Target, a DUF2203 domain-containing protein from Bacillaceae (possibly one domain of it): MADKQLFTIDEANALIPLMEQEIDALRALNKEFKSKVNTLNKSGSVQTGQAQENPSDEQFIAESKLEFIEIQARLHVNNIERHGAQLKDVEVGLIDFPSKLNEKEILLCWKYGEKEISHYHGPEDGYQGRKPLE

Starting design, a 94-residue minibinder: SEEMERTKAQWAEGLTALAARIEDPAFRSALESFVSILRAMQPGDPISPSFALRLFQFLAFVHRKGLVTDEELREILGDSFPEYLEVRAAAEAQ

Co-folded model of the target and the binder:
């Protein structure tokens, strides 16, 4: 049985530094991934016309590096989620924390760069429909 | 488990030592990525079968290039060396 953690504002605020660290890492990994994919596409390294006895070796290494980045990213996403937070967007840096307001389920909504939790929304409203607390 | 945590540490330590002596930056960087992944795992996280498979396939590639010996791999992988050999044999069969 999966127990859904409901956060108080103070509990969510306590996690902000960790969420920032995880988002920083994810953004760096996304940048590295895009750069390596772009470099491989532009260079045509498999199609350079070089005499290669094992052309698959260079492809294997390049593909392995992309897979390592994906694995690392998954570990960071898992780390966010094991705390009960919900990662909604890596590049914008959107994280929701399940909570309750007036006996109704809400999501405390945090955007990377905000000093503290200051907004919330209903489960179906998303970031664009978020409302200020108090 | 304690056994899983010791395996993660053993692999990370051995792969670090291997990477330190490999001159080719592409091989070294890939090995360092495996170390980073192992060290980013939280206590209690299992070594996923897909991660282990990828690591063993890469080590088989390093071995094929003559950059590591079976004796070194046995020391790095410990009790996992037989599973590594199965992966290596499967890669060579095709």
């Amino acid at each position: 049985m999966a127990d859904k953690q409901l956060f108080t504002i103070d509990e969510a605020n306590a996690l902000i530094p960790l969420m920032e660290q995880e988002i920083d890492a994810l953004r760096a990994l996304n940048k590295e991934f895009k750069s390596k994919v772009n470099t491989l596409n532009k260079s045509g390294s498999v199609q350079t016309g070089q005499a290669q006895e094992n052309p698959s070796d260079e492809q294997f290494i390049a593909e392995s590096k992309l897979e390592f980045i994906e694995i690392q990213a998954r570990l960071h996403v898992n780390n966010i989620e094991r705390h009960g937070a919900q990662l909604k967007d890596v590049e914008v840096g959107l994280i929701d924390f399940p909570s309750k307001l007036n006996e109704k389920e809400i999501l405390l909504c945090w955007k990377y760069g905000e000093k503290e939790i200051s907004h919330y929304h209903g489960p179906e409203d998303g970031y664009q429909g978020r409302k200020p607390l108090e | 488990s304690e056994e899983m945590e010791r395996t993660k540490a053993q692999w990370a330590e051995g792969l670090t030592a291997l990477a330190a002596r490999i001159e080719d930056p592409a091989f070294r960087s890939a090995l360092e990525s495996f170390v980073s992944i192992l060290r980013a795992m939280q206590p209690g996280d299992p070594i996923s079968p897909s991660f282990a498979l990828r690591l063993f396939q890469f080590l088989a590639f390093v071995h094929r290039k003559g950059l590591v010996t079976d004796e070194e791999l046995r020391e790095i992988l410990g009790d996992s060396f037989p599973e590594y050999l199965e992966v290596r044999a499967a890669a060579e069969a095709q």

The site was a helical face of the target, with a hydrophobic strip made of Phe60, Ile61, Phe68, Ile71 and Leu75. Around it lay charged and polar residues, including Lys36, Asp57, Lys65, Glu67, Glu70, Gln72 and Arg82. The binder covered this face with helix 2, helix 3 and the loop between them. All structures and outcomes here were computed rather than measured, so read each effect on binding as a prediction. Every variant was built on the best design so far and compared with it.

Introducing Ile37Met and Gln57Ile into the starting design lowered its predicted affinity. Binder Ile37, on helix 2, had rested against target Phe68, Ile71, Gln72 and Leu75, while Gln57 on helix 3 only grazed target Phe60. The variant could not be placed reliably on the target. Position 37 was the likelier cause, being more central, but the two mutations were not tested separately.

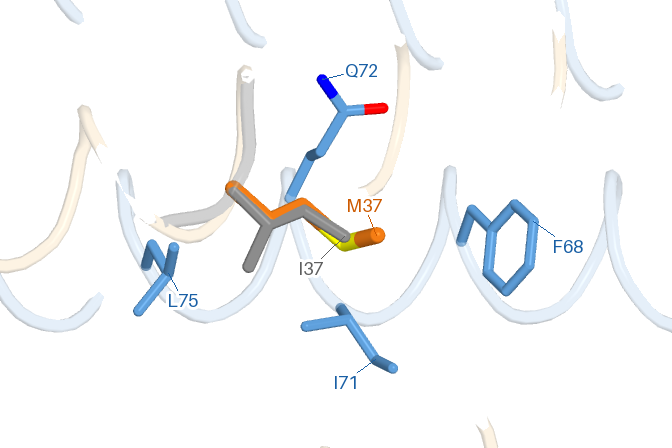
Ile37Met laid onto the earlier design's pose, with the old side chain gray, the new one orange, and target Phe68, Ile71, Gln72 and Leu75 blue. Throughout, dashed lines are the polar contacts of just the one model drawn; a bond that most other predictions lack is treated as absent in the text.

Predicted binding with Ile37Val alone worsened. Valine keeps the branched shape of isoleucine but is one carbon shorter, so it may have reached the hydrophobic strip less well in this design. There was no dependable model of the complex to check that against.

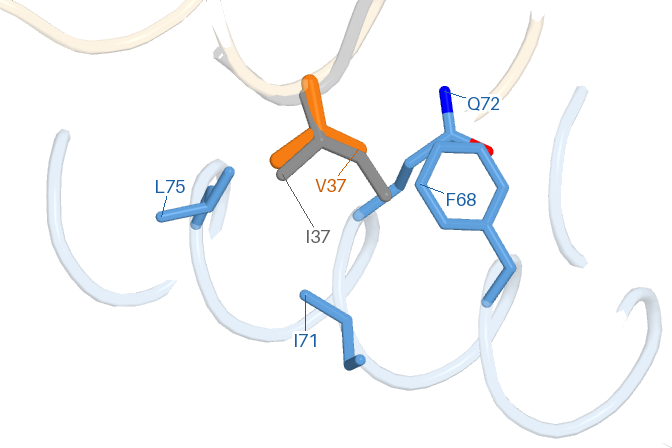
Ile37Val beside target Phe68, Ile71, Gln72 and Leu75.

With Ile37Trp in place, the target was predicted to be engaged less well than by the starting design. The binding mode was again uncertain. A bulky indole may not have fitted where isoleucine had sat, and the starting design stayed ahead.

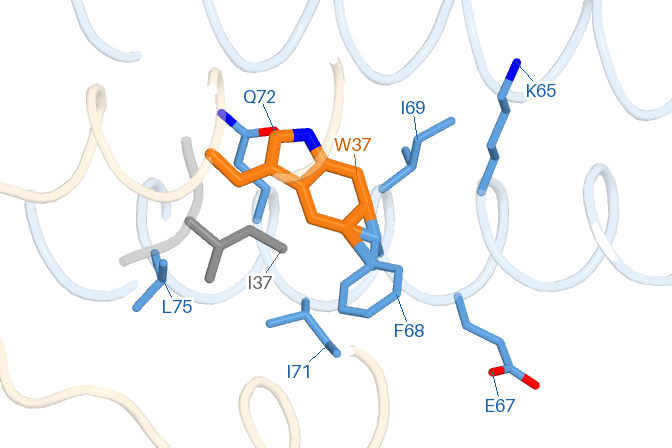
Ile37Trp among target residues including Phe68, Ile71, Gln72 and Leu75.

Phe34Ala, on binder helix 2, strongly favored predicted binding. Alanine still touched target Phe68, as the phenylalanine had, and new contacts appeared around it. Binder Phe51 reached target Phe68, binder Phe58 met target Ile61, and binder Ser29 formed a backbone hydrogen bond with target Lys65. My reading is that the large ring had crowded Phe68 and kept both binder helices from settling onto the target. Phe34Ala was carried forward.

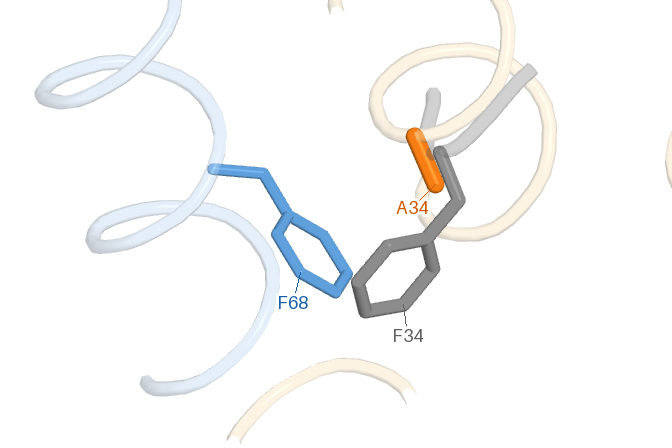
Phe34Ala next to target Phe68.

For Phe58Leu, on binder helix 3, the computed verdict was a loss. The phenylalanine had lain against target Ile61 and Ser64, whereas leucine contacted Phe68 instead. Along binder helix 2, Ser29 lost its backbone hydrogen bond, Ala30 left target Phe68 and Ile37 left target Leu75. The aromatic ring therefore seemed to help position the whole binder, and it was retained.

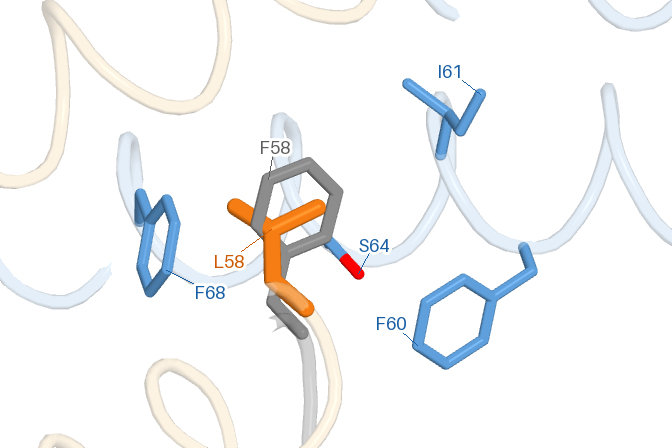
Phe58Leu with target Phe60, Ile61, Ser64 and Phe68.

When Ile37Val was made in the Ala34 design, the binding prediction improved. Valine kept target Phe68, Ile71 and Gln72 but gave up Leu75. Elsewhere on the binder, Ala26 met target Ile61, Ala40 met target Gln72, and Ala30 moved from target Phe68 to Lys65. The same mutation had hurt alongside Phe34, which suggests that a shorter side chain paid off only once the neighboring bulk was gone. The design with Ala34 and Val37 became the best so far.

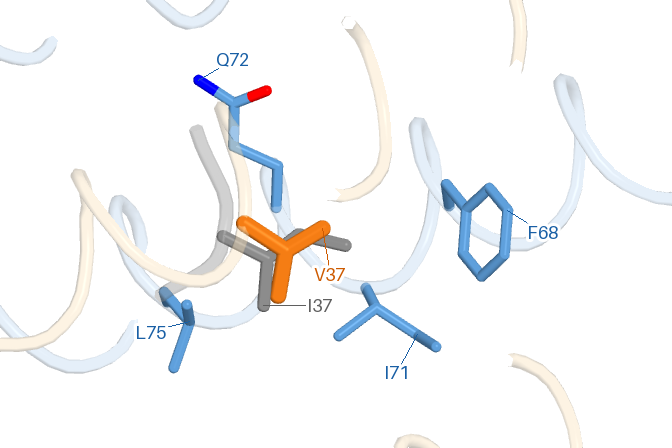
Ile37Val facing target Phe68, Ile71, Gln72 and Leu75.

Introducing Ser33Asp and Gln42Trp kept predicted affinity about the same. At binder position 33, a hydrogen bond to target Lys65 became a salt bridge and a backbone hydrogen bond to target Gln72 appeared, but the new carboxylate sat near the like charge of target Glu32. In the binder loop, Trp42 kept glutamine's contacts with target Asn79 and Arg82 and added His83. Repulsion may have offset the additions, and neither mutation was kept.

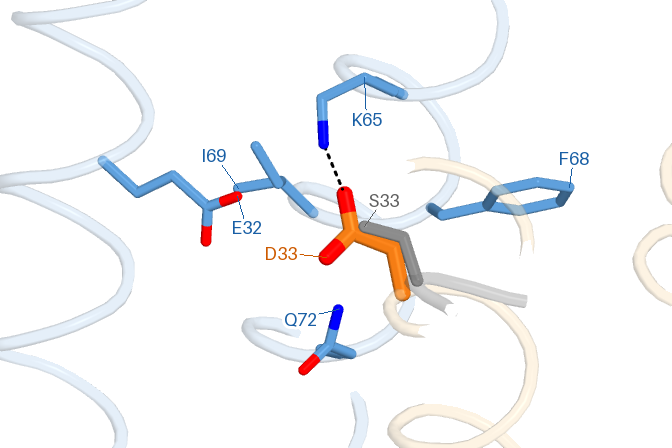
Ser33Asp with target Glu32, Lys65, Phe68, Ile69 and Gln72.

Modeled binding with Gln42Ala held. Alanine only brushed target Asn79 and Arg82, where glutamine had leaned on both, so that packing apparently contributed little.

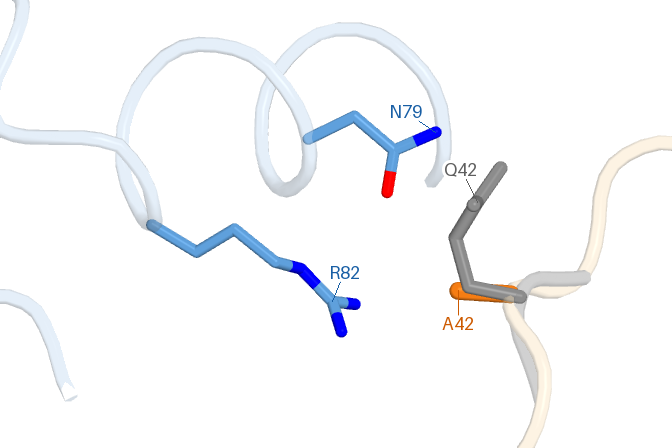
Gln42Ala near target Asn79 and Arg82.

With Gln42Asn in place, the target was expected to be engaged about as well as by the best design so far. The shorter amide exchanged glutamine's packing for a hydrogen bond to target Asn79. Hydrogen bonds at the edge of an interface compete with water, which may explain the even trade. Gln42 stayed.

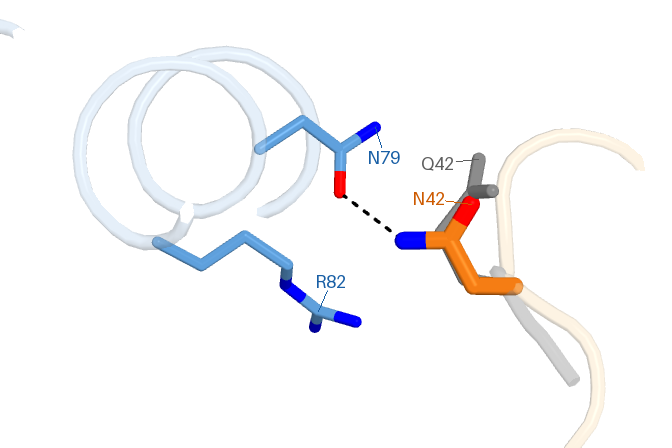
Gln42Asn near target Asn79 and Arg82.

Ala30Phe, on binder helix 2, strongly disfavored predicted binding. Alanine had touched target Lys65, and the ring spread onto Ser64 and Phe68 as well. However, binder Ser33 lost its hydrogen bond to target Lys65 and its contact with Phe68, and binder Val37 came away from target Ile71. The ring probably acted as a wedge, making its own contacts at the expense of its neighbors.

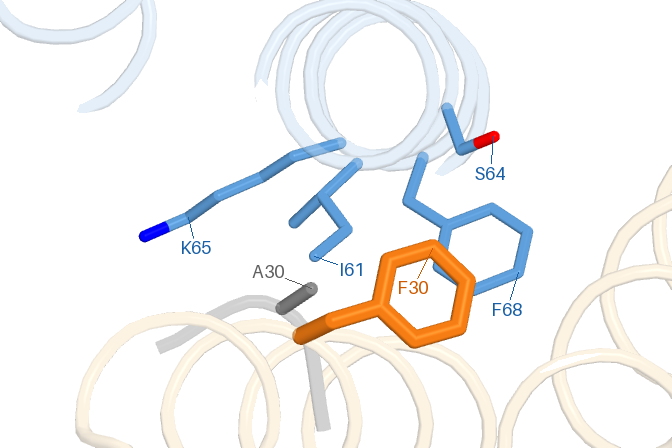
Ala30Phe against target Ile61, Ser64, Lys65 and Phe68.

For Ala30Asp with Arg54Leu, the computed verdict was neutral. Binder Asp30 kept target Lys65 and added Ile61. On helix 3, Leu54 still lay against target Glu67 and Phe68, but lacked arginine's salt bridge to Glu67 and hydrogen bond to Ser64. Either both mutations were mild or one compensated for the other, and neither was carried forward.

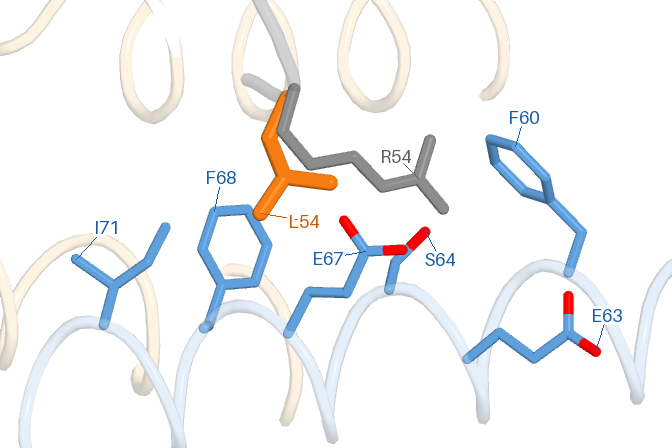
Arg54Leu among target residues including Ser64, Glu67 and Phe68.

When Ala34Val and Val37Phe were combined, the binding prediction weakened. Binder Val34 still touched target Phe68, while Phe37 gained target Leu75 and lost Phe68. Binder Ser33 and Ala40 also parted from target Phe68 and Gln72, respectively. Added bulk may have unseated helix 2, although neither mutation could be blamed individually.

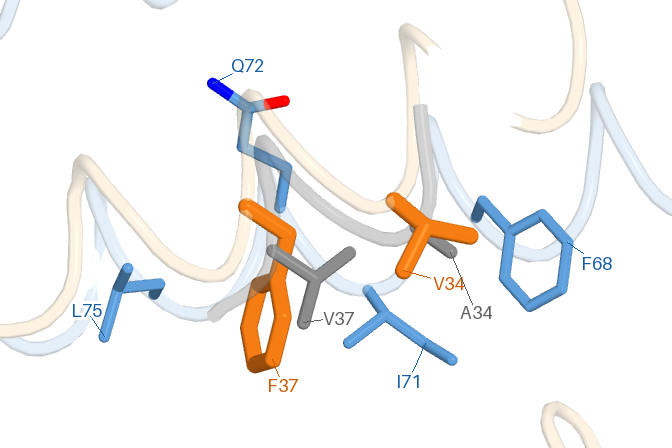
Val37Phe and Ala34Val with target Phe68, Ile71, Gln72 and Leu75.

Introducing Gln42Thr and Asp45Ile into the binder loop left predicted affinity about where it was. Thr42 formed a hydrogen bond with target Arg82, while Ile45 gave up aspartate's salt bridge to that residue and hardly reached the target. The bridge looked dispensable, at least with threonine nearby. The loop was left as it had been.

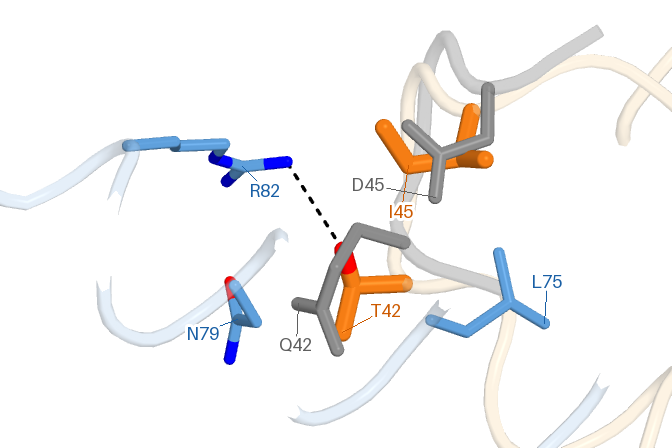
Gln42Thr and Asp45Ile near target Leu75, Asn79 and Arg82.

Predicted binding with Ala26Glu and Ser50Arg improved. On binder helix 2, Glu26 traded alanine's contact with target Ile61 for a salt bridge to Lys36. On helix 3, Ser50 had made no consistent contact, but Arg50 lay along target Glu67 and Ile71 and formed salt bridges with Glu67 and Glu70, despite the nearby positive charge of Arg74. Binder Leu55 also reached target Phe68. Matching the charges beside the hydrophobic strip plausibly explained the gain, though the share of each mutation was unknown. Both were carried forward.

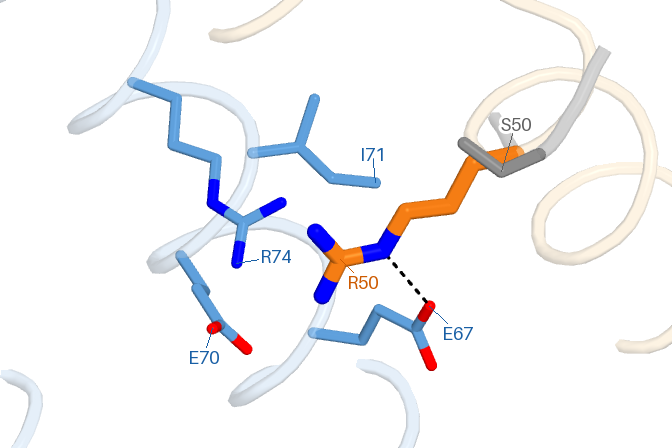
Ser50Arg with target Glu67, Glu70, Ile71 and Arg74.

With Phe27Ile and Asp45Glu in place, modeled binding roughly matched the best design so far. Binder Ile27 covered target Ile61 as phenylalanine had, suggesting that a ring was not essential there. Binder Glu45 kept the negative charge but lost the salt bridge to target Arg82, another hint that this bridge mattered little. Neither mutation was kept.

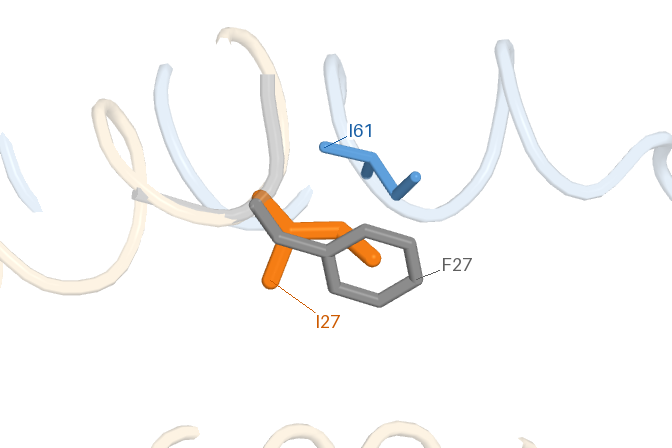
Phe27Ile next to target Ile61.

Ala34Phe together with Lys65Arg in the binder strongly disfavored predicted binding. Beforehand, binder Ala34 had touched target Phe68, and the binder's own Lys65, on helix 3, had formed a salt bridge with target Asp57. The variant gave no trustworthy arrangement to inspect. The earlier result at position 34 pointed to the restored ring, but a cost from arginine could not be excluded.

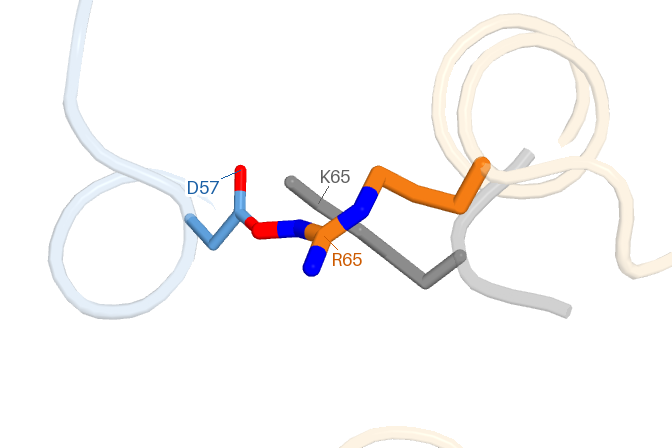
Binder Lys65Arg beside target Asp57.

For Phe58Trp with Phe61Arg, both on binder helix 3, the computed verdict was a large loss. Trp58 kept target Ile61 and Ser64 and added Phe60. Arg61 formed a salt bridge with target Asp57 and still touched Phe60, but no longer covered Ile61. Binder Ser29 and Ser33 lost hydrogen bonds to target Lys65, and binder Leu55 left target Phe68. Extra bulk, a charge placed against a hydrophobic surface, or both may have shifted the binder.

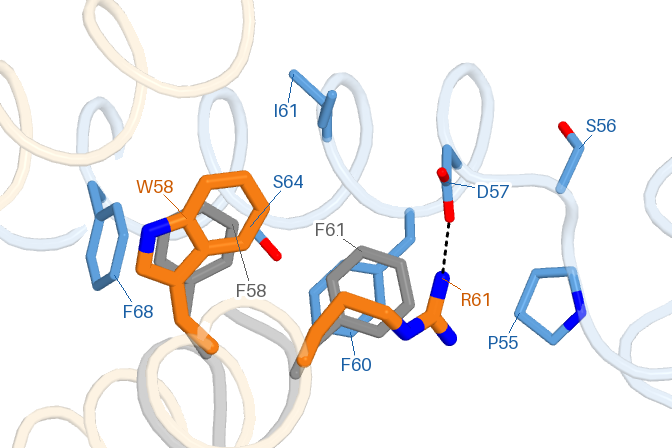
Phe61Arg and Phe58Trp among target residues including Asp57, Phe60, Ile61 and Ser64.

The best design overall carried Ala26Glu, Phe34Ala, Ile37Val and Ser50Arg. It was predicted to bind far better than the start, and its interface was modeled with confidence.

Final sequence: SEEMERTKAQWAEGLTALAARIEDPEFRSALESAVSVLRAMQPGDPISPRFALRLFQFLAFVHRKGLVTDEELREILGDSFPEYLEVRAAAEAQ

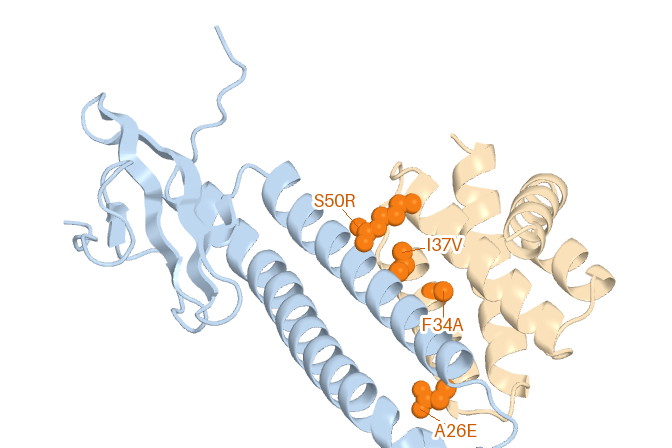
The whole final complex, with the target pale blue, the binder pale orange and the side chains that differ from the start as orange spheres.

For this target, the predictions favored small side chains where binder helix 2 crossed target Lys65 and Phe68. Alanine at binder position 34 was the clearest preference, with valine at 37 helping once that alanine was present, and Ser29 and Ser33 supplying hydrogen bonds to target Lys65. Helix 3 carried the larger hydrophobic groups, with binder Phe51 and Leu55 on target Phe68, and binder Phe58 and Phe61 around target Ile61.

Beside that core, the predictions favored complementary charges, namely binder Glu26 facing target Lys36 and binder Arg50 facing target Glu67 and Glu70, tested only as a pair. Binder loop positions 42 and 45 accepted varied side chains without a predicted benefit. The changes to avoid in the binder were aromatic bulk at 30, 34 or 37, leucine at 58, and the combination of Trp58 with Arg61.